# Redesigning a nanobody against a DeoR-type domain

The target is a protein containing a DeoR-type helix-turn-helix domain.

Target sequence: MAVDFYKDRFTEENLKKSGLNERQIKAVIYVKEKRKITNRDYQKEFSVSRQTATRDLTELVEKKLFKLQGTGKRDISYLLRAEQMRHK

Starting nanobody: QVQLQESGGGLVQAGGSLRLSCAASGSTDSIVVVGWYRQAPGKQRELVAVIDDGGSDYADSVKGRFTISRDNAKNTVYLQMDSLRPEDTAVYYCNALSTDSSLGKYWGQGTQVTVSS

In silico complex, binder last:
């Protein structure tokens, strides 16, 4: 019953509605399974330049889908941002 | 924690140029990416440019006209805006993605750019 009133915002269906490009949608799905993604992982998975990966990942953080993890500039990875699915 | 201060906005005629600055202070060693965003009245905020240690990228609407660059000695990121158009009119914000924040990002206060025809 309660589960029927909450949506997982990380489903492919909901992600398509968020204005994400196809790479970004697949990246969210990737992190649901693999728990994290680095810029290098992103480049390999989607055959894009470092700069394109930076732009895509930056947008995912801005849209509150990803968060950064790491110490300073070293060992930077991106994780799903865990939030309540329901808002006012 | 990081503080960002934008400057360089103003009124300019179409075809003109402006250079925006984003000065960072505080724990700047934790900054991973700096971006410039803009928001026009009644529109969603959009990412126009990003820069990290490996390079830069741009939104299609500004490619060839805008250039993001960085001066590490001054902890400052610039947005050089050339061939300005009325549709570039917006408040411009710099943003830093950083590992020392629970939200992973910091925002400046914004600087107004107005391009008259």
């Amino acid at each position: 019953m309660a589960v029927d009133f909450y949506k997982d915002r990380f489903t492919e269906e909901n992600l398509k509605k968020s204005g994400l490009n196809e790479r970004q949608i697949k990246a969210v799905i990737y992190v649901k399974e693999k728990r994290k993604i680095t810029n290098r992982d992103y480049q390999k998975e989607f055959s894009v330049s470092r700069q394109t990966a930076t732009r895509d990942l930056t947008e995912l953080v801005e849209k509150k889908l990803f968060k950064l993890q790491g110490t300073g500039k070293r060992d930077i990875s991106y994780l799903l941002r865990a939030e309540q699915m329901r808002h006012k | 924690q990081v503080q960002l201060q934008e400057s360089g906005g103003g009124l300019v005629q179409a075809g003109g140029s402006l250079r925006l600055s984003c000065a960072a202070s505080g724990s700047t060693d934790s900054i991973v990416v700096v971006g410039w965003y803009r928001q026009a009245p009644g529109k969603q905020r959009e990412l126009v440019a990003v820069i990290d240690d490996g390079g830069s990228d741009y939104a299609d609407s500004v490619k060839g006209r805008f250039t993001i660059s960085r001066d590490n000695a001054k902890n400052t990121v610039y947005l050089q805006m050339d061939s300005l158009r009325p549709e570039d009119t917006a408040v411009y914000y710099c943003n830093a993605l950083s590992t020392d924040s629970s939200l992973g990002k910091y925002w400046g206060q914004g600087t107004q750019v107005t391009v008259s025809s």

The target site spans a helical surface (including R40, R50, Q51, T54 and E62), a strand carrying L68, and a loop from G70 to I76. Numbering is sequential along each chain, with no antibody scheme. All structures and binding effects here are computed, so however believable, they are not measurements.

## Round 1: I31R+L103V

Would you keep the nanobody variant I31R+L103V or drop it?

Result: Drop it; predicted binding suffers badly. Originally, I31 grazes target K73, and L103 grazes target V61 and R81. The variant cannot be placed reliably, so contacts offer no explanation.

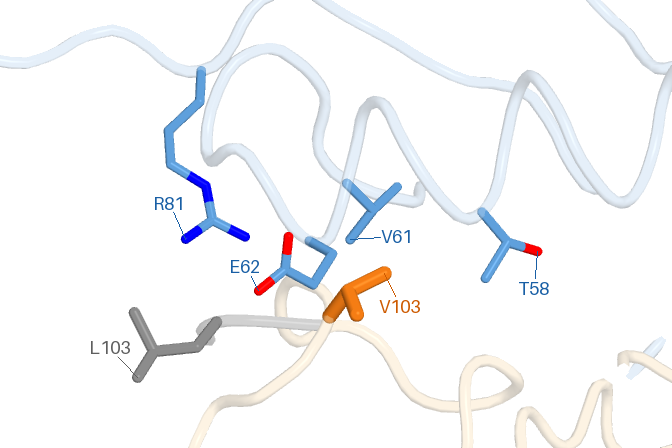
L103V overlaid on the earlier pose, with the old side chain gray, the new one orange, and target T58, V61, E62 and R81 blue. Here and below, any dashes link polar atoms that lie close in one sampled model; the description keeps to bonds found in a majority of the models.

## Round 2: G54E+K105S

Does binding rise after G54E+K105S?

Result: Yes, predicted binding rises sharply, making this the running best. Position 54 trades a backbone hydrogen bond to target Q51 for salt bridges with target R40 and R50. S105 hydrogen-bonds to target E62, whose backbone the lysine bound. An acid plausibly suits the two arginines, but the pose shifts and neither change is tested alone.

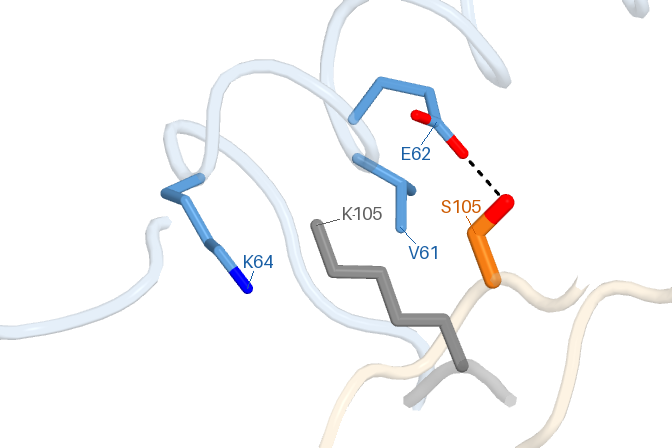
K105S with target V61, E62 and K64.

## Round 3: A59H+S98Y

Is it true that A59H+S98Y leaves binding unaffected?

Result: No, modelled binding drops steeply. Position 59 moves its faint contact from target Q51 to R55, while 98 still skims target L68. The bulkier residues gain little, and binder L47, V50 and D53 lose contacts.

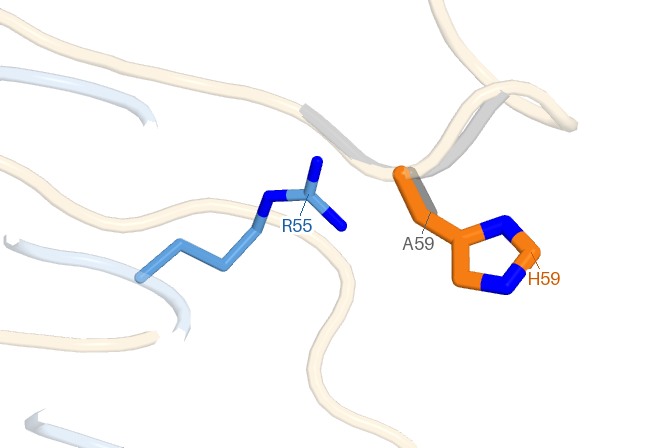
A59H with target R55, the old binder overlaid on the new pose.

## Round 4: V32Q+E54Q

How does V32Q+E54Q affect the favorability of binding?

Result: It goes up in the prediction, and both changes carry forward. Q32 rests against target L68 as well as I76, which the valine already touched. Q54 replaces the salt bridges with a hydrogen bond to target R40, suggesting that charge at 54 is not essential.

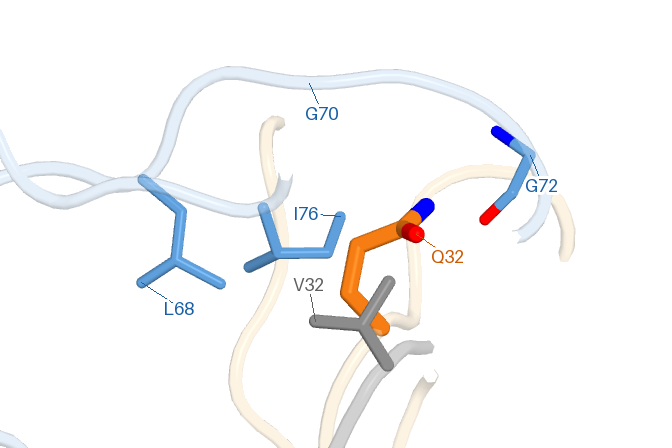
V32Q with target L68, G70, G72 and I76.

## Round 5: V50L+Q54D

Would you keep V50L+Q54D?

Result: Drop it; computed binding suffers. L50 adds target Q51 to the valine's contact with T54, but D54 loses the hydrogen bond to target R40. Aspartate may be too short to reach it.

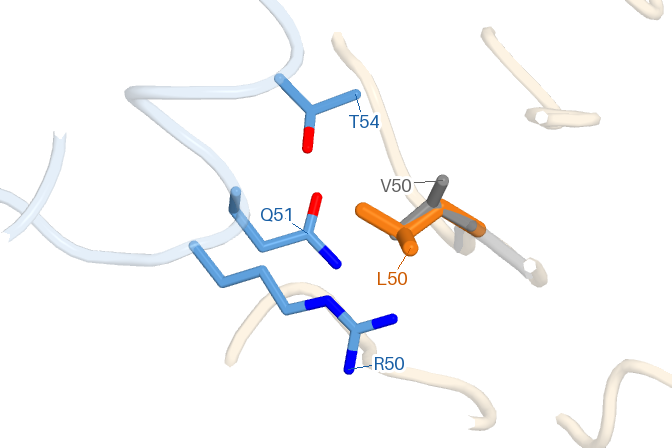
V50L with target R50, Q51 and T54.

## Round 6: V50L+Q54E+Y58S

Does binding rise after V50L+Q54E+Y58S?

Result: Yes, it is predicted to rise, and this becomes the running best. L50 spans target R50, Q51 and T54, where valine met only T54. E54 gives up the hydrogen bond and just brushes target R40 and R50, while S58, like the tyrosine, hardly meets target Q51. Binder D57 and A59 gain contacts with that glutamine, so a closer fit against the helix may explain the combined gain.

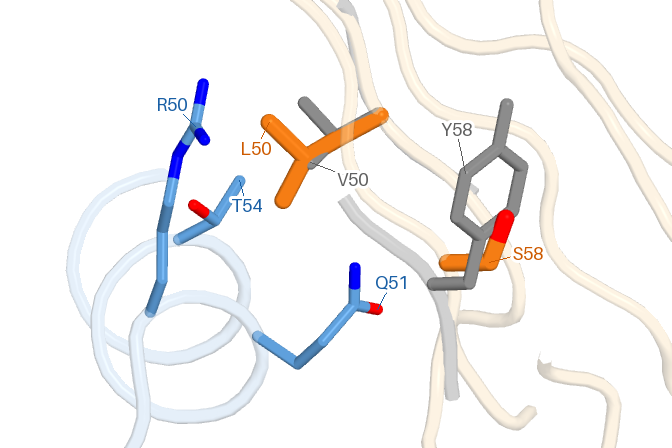
V50L and Y58S with target R50, Q51 and T54.

## Round 7: L97N+S98N

Does L97N+S98N leave binding unaffected?

Result: No, predicted binding drops. L97 nestles against target T58, V61 and L68; asparagine adds a hydrogen bond to T58 but loses V61. Position 98 stays peripheral. This largely nonpolar patch probably prefers leucine.

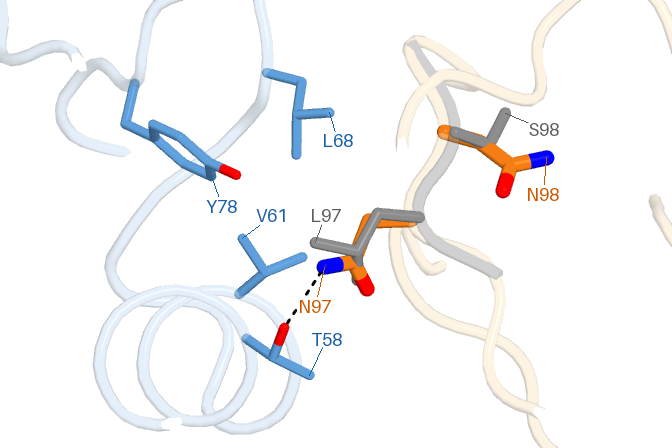
L97N and S98N with target T58, V61, L68 and Y78.

## Round 8: D57F+T99N+S101D

What does D57F+T99N+S101D do to the favorability of binding?

Result: It goes far down in the model. F57 lies against target R50 and Q51 but loses the aspartate's hydrogen bonds to Q51, a plausible cost. N99 trades contact with target Q69 for a hydrogen bond to the G70 backbone, and position 101 still only skims target R81.

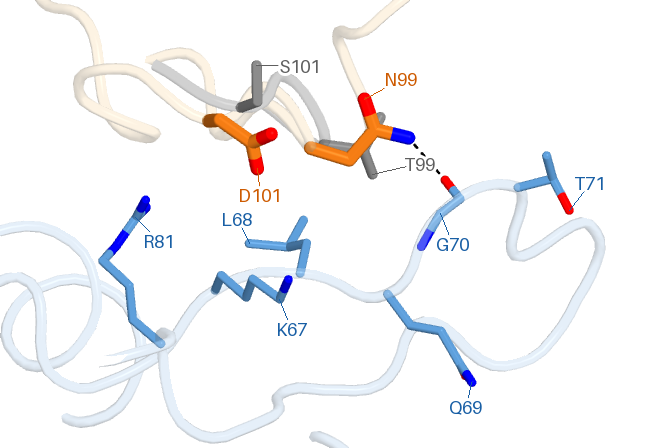
T99N and S101D with target K67 through T71 and R81.

## Round 9: D52S+S56R+D57Y

Is D52S+S56R+D57Y one to keep or drop?

Result: Drop it; expected binding suffers greatly. S52 loses the salt bridge to target R50, and Y57 leaves target R50 and Q51 for R55 as the pose shifts. Position 56 remains marginal. Removing two acids and adding an arginine probably suits this basic surface poorly.

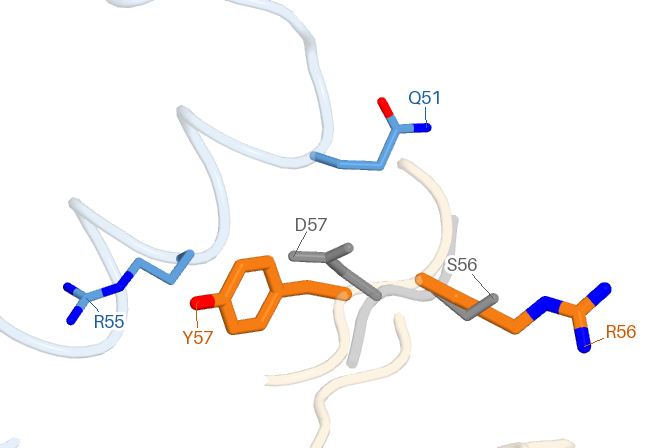
D57Y and S56R with target Q51 and R55, the old binder overlaid on the new pose.

## Round 10: D52Q+D57E

Does binding strengthen with D52Q+D57E?

Result: No, predicted binding falls sharply. Q52 loses the salt bridge to target R50. E57 forms its own but gives up the hydrogen bonds to target Q51. Relocating the charge pair apparently cannot replace the original arrangement.

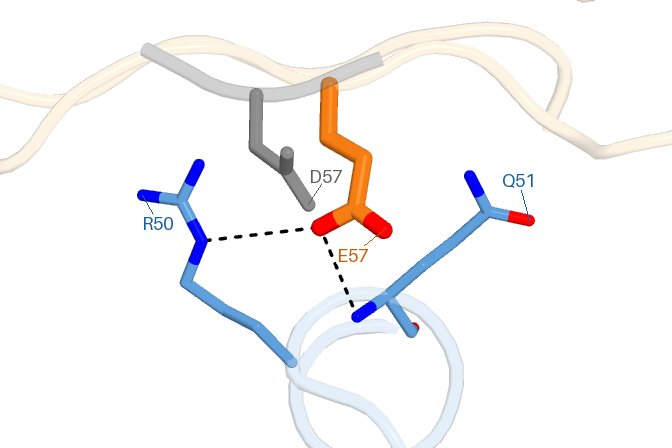
D57E with target R50 and Q51.

## Round 11: Q32D+S58T

Is binding unaffected by Q32D+S58T?

Result: No, modelled binding drops. Q32 hydrogen-bonds to the target G72 backbone and leans on I76, whereas D32 forms a salt bridge with target K73. That lysine now also sits near binder R70, and repulsion may offset the gain. Position 58 still grazes target Q51.

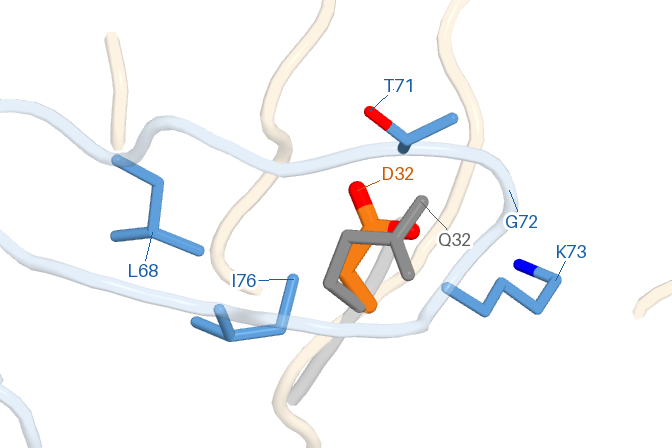
Q32D with target L68, T71, G72, K73 and I76.

## Round 12: L50V+S105L

How does the favorability of binding respond to L50V+S105L?

Result: It is predicted to go down. The shorter V50 no longer reaches target R50. L105 touches target V61 and E62 but cannot make the serine's hydrogen bond to E62. Either loss could matter.

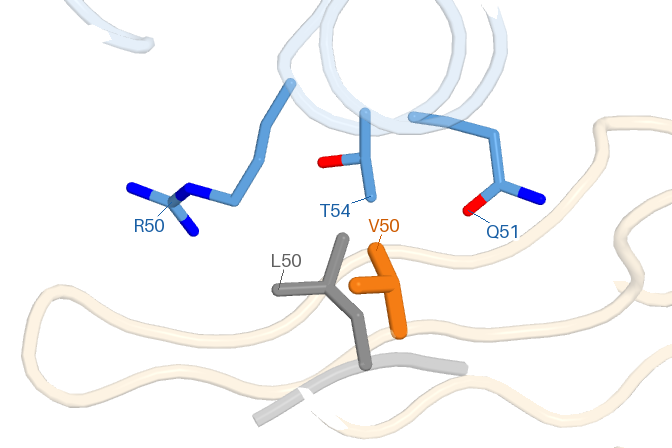
L50V with target R50, Q51 and T54.

## Round 13: A59S+S101N

Would you keep A59S+S101N or drop it?

Result: Either way; predicted binding hardly shifts, and the running best stays. Serine, nearly as small as alanine, preserves the contact with target Q51. N101 loses only a glancing touch on target R81.

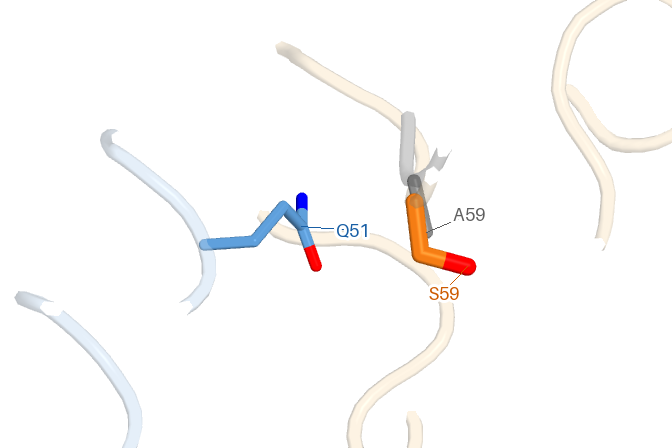
A59S with target Q51.

## Round 14: E54W+S58A

Does binding rise after E54W+S58A?

Result: No, computed binding falls steeply. W54 presses on target R50, which glutamate only brushed, and A58 loses a faint contact with target Q51. Binder L47, L50 and D53 each lose a contact, so the large ring may disturb the surrounding fit.

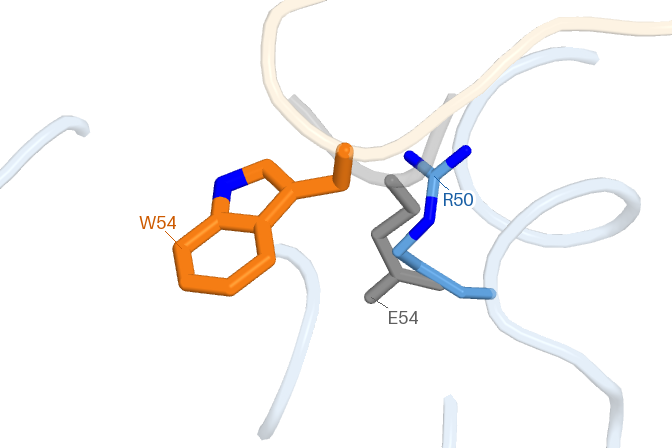
E54W with target R50, the old binder overlaid on the new pose.

## Round 15: N95A+S102D

Is it true that N95A+S102D leaves binding unchanged?

Result: No, predicted binding drops a long way. Position 102 loses its backbone hydrogen bond to target R81, and 95 loses a light touch on target T58. The pose shifts, which these small local losses do not readily explain.

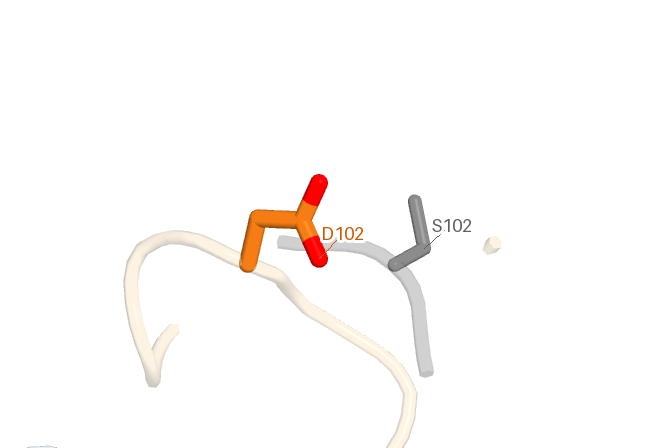
S102D, the old binder overlaid on the new pose, with no target residue near enough to draw.

## Round 16: Q32Y+T99W

How is the favorability of binding affected by Q32Y+T99W?

Result: It goes down sharply in the prediction. Y32 contacts target L68 and I76 but loses the hydrogen bond to G72. W99 leaves target L68 and Q69 to spread over the adjoining loop. The pose shifts and binder L47 and L50 lose helix contacts, suggesting that the rings fit at the expense of other regions.

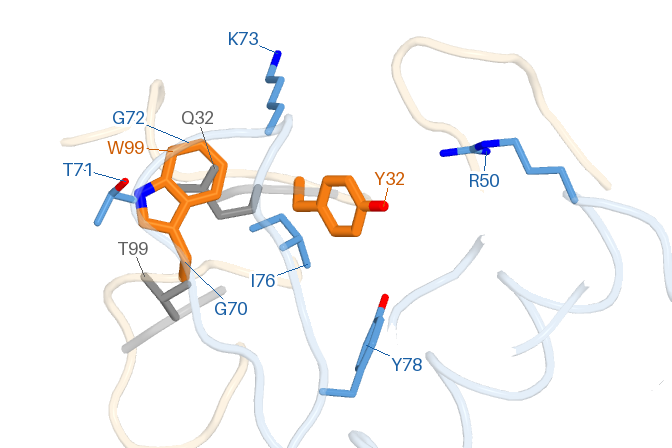
T99W and Q32Y with target R50, G70 through K73, I76 and Y78.

## What this target wants

The best design overall comes from round 6. It carries V32Q+V50L+G54E+Y58S+K105S and is predicted to bind far better than the start, with a confidently modelled interface.

Final nanobody: QVQLQESGGGLVQAGGSLRLSCAASGSTDSIQVVGWYRQAPGKQRELVALIDDEGSDSADSVKGRFTISRDNAKNTVYLQMDSLRPEDTAVYYCNALSTDSSLGSYWGQGTQVTVSS

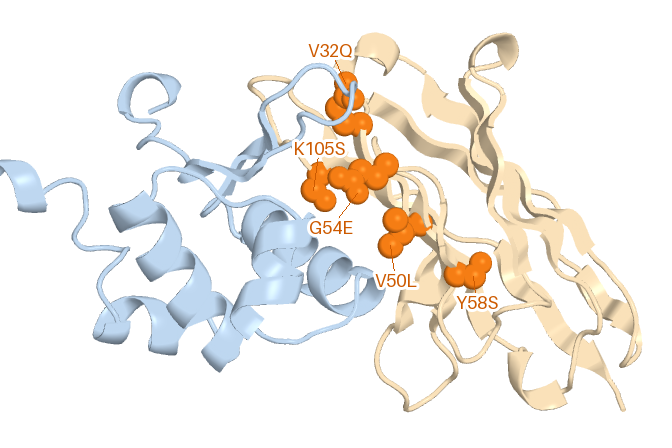
The final complex, with the target pale blue, the binder pale orange and changed side chains as orange spheres.

Because changes always come in groups, preferences at single positions are inferences. In CDR2, the predictions favor short acids at 52 and 57, one pairing with target R50 and the other hydrogen-bonding to target Q51. Leucines at 47 and 50 cover the same helix, while binder D53 hydrogen-bonds to the target loop's backbone. Position 54 accepts glutamate or glutamine, and 59 seems to suit a small residue.

Elsewhere, they favor glutamine at 32 against target G72 and I76, leucine at 97 on the nonpolar patch, and binder S105 and W107 hydrogen-bonding to target E62.

They disfavor variants that replace binder D52 or D57, make 97 polar, or add aromatic bulk at 32, 54, 59, 98 or 99. A new salt bridge or a broader contact does not assure better predicted binding when existing interactions are lost along the way.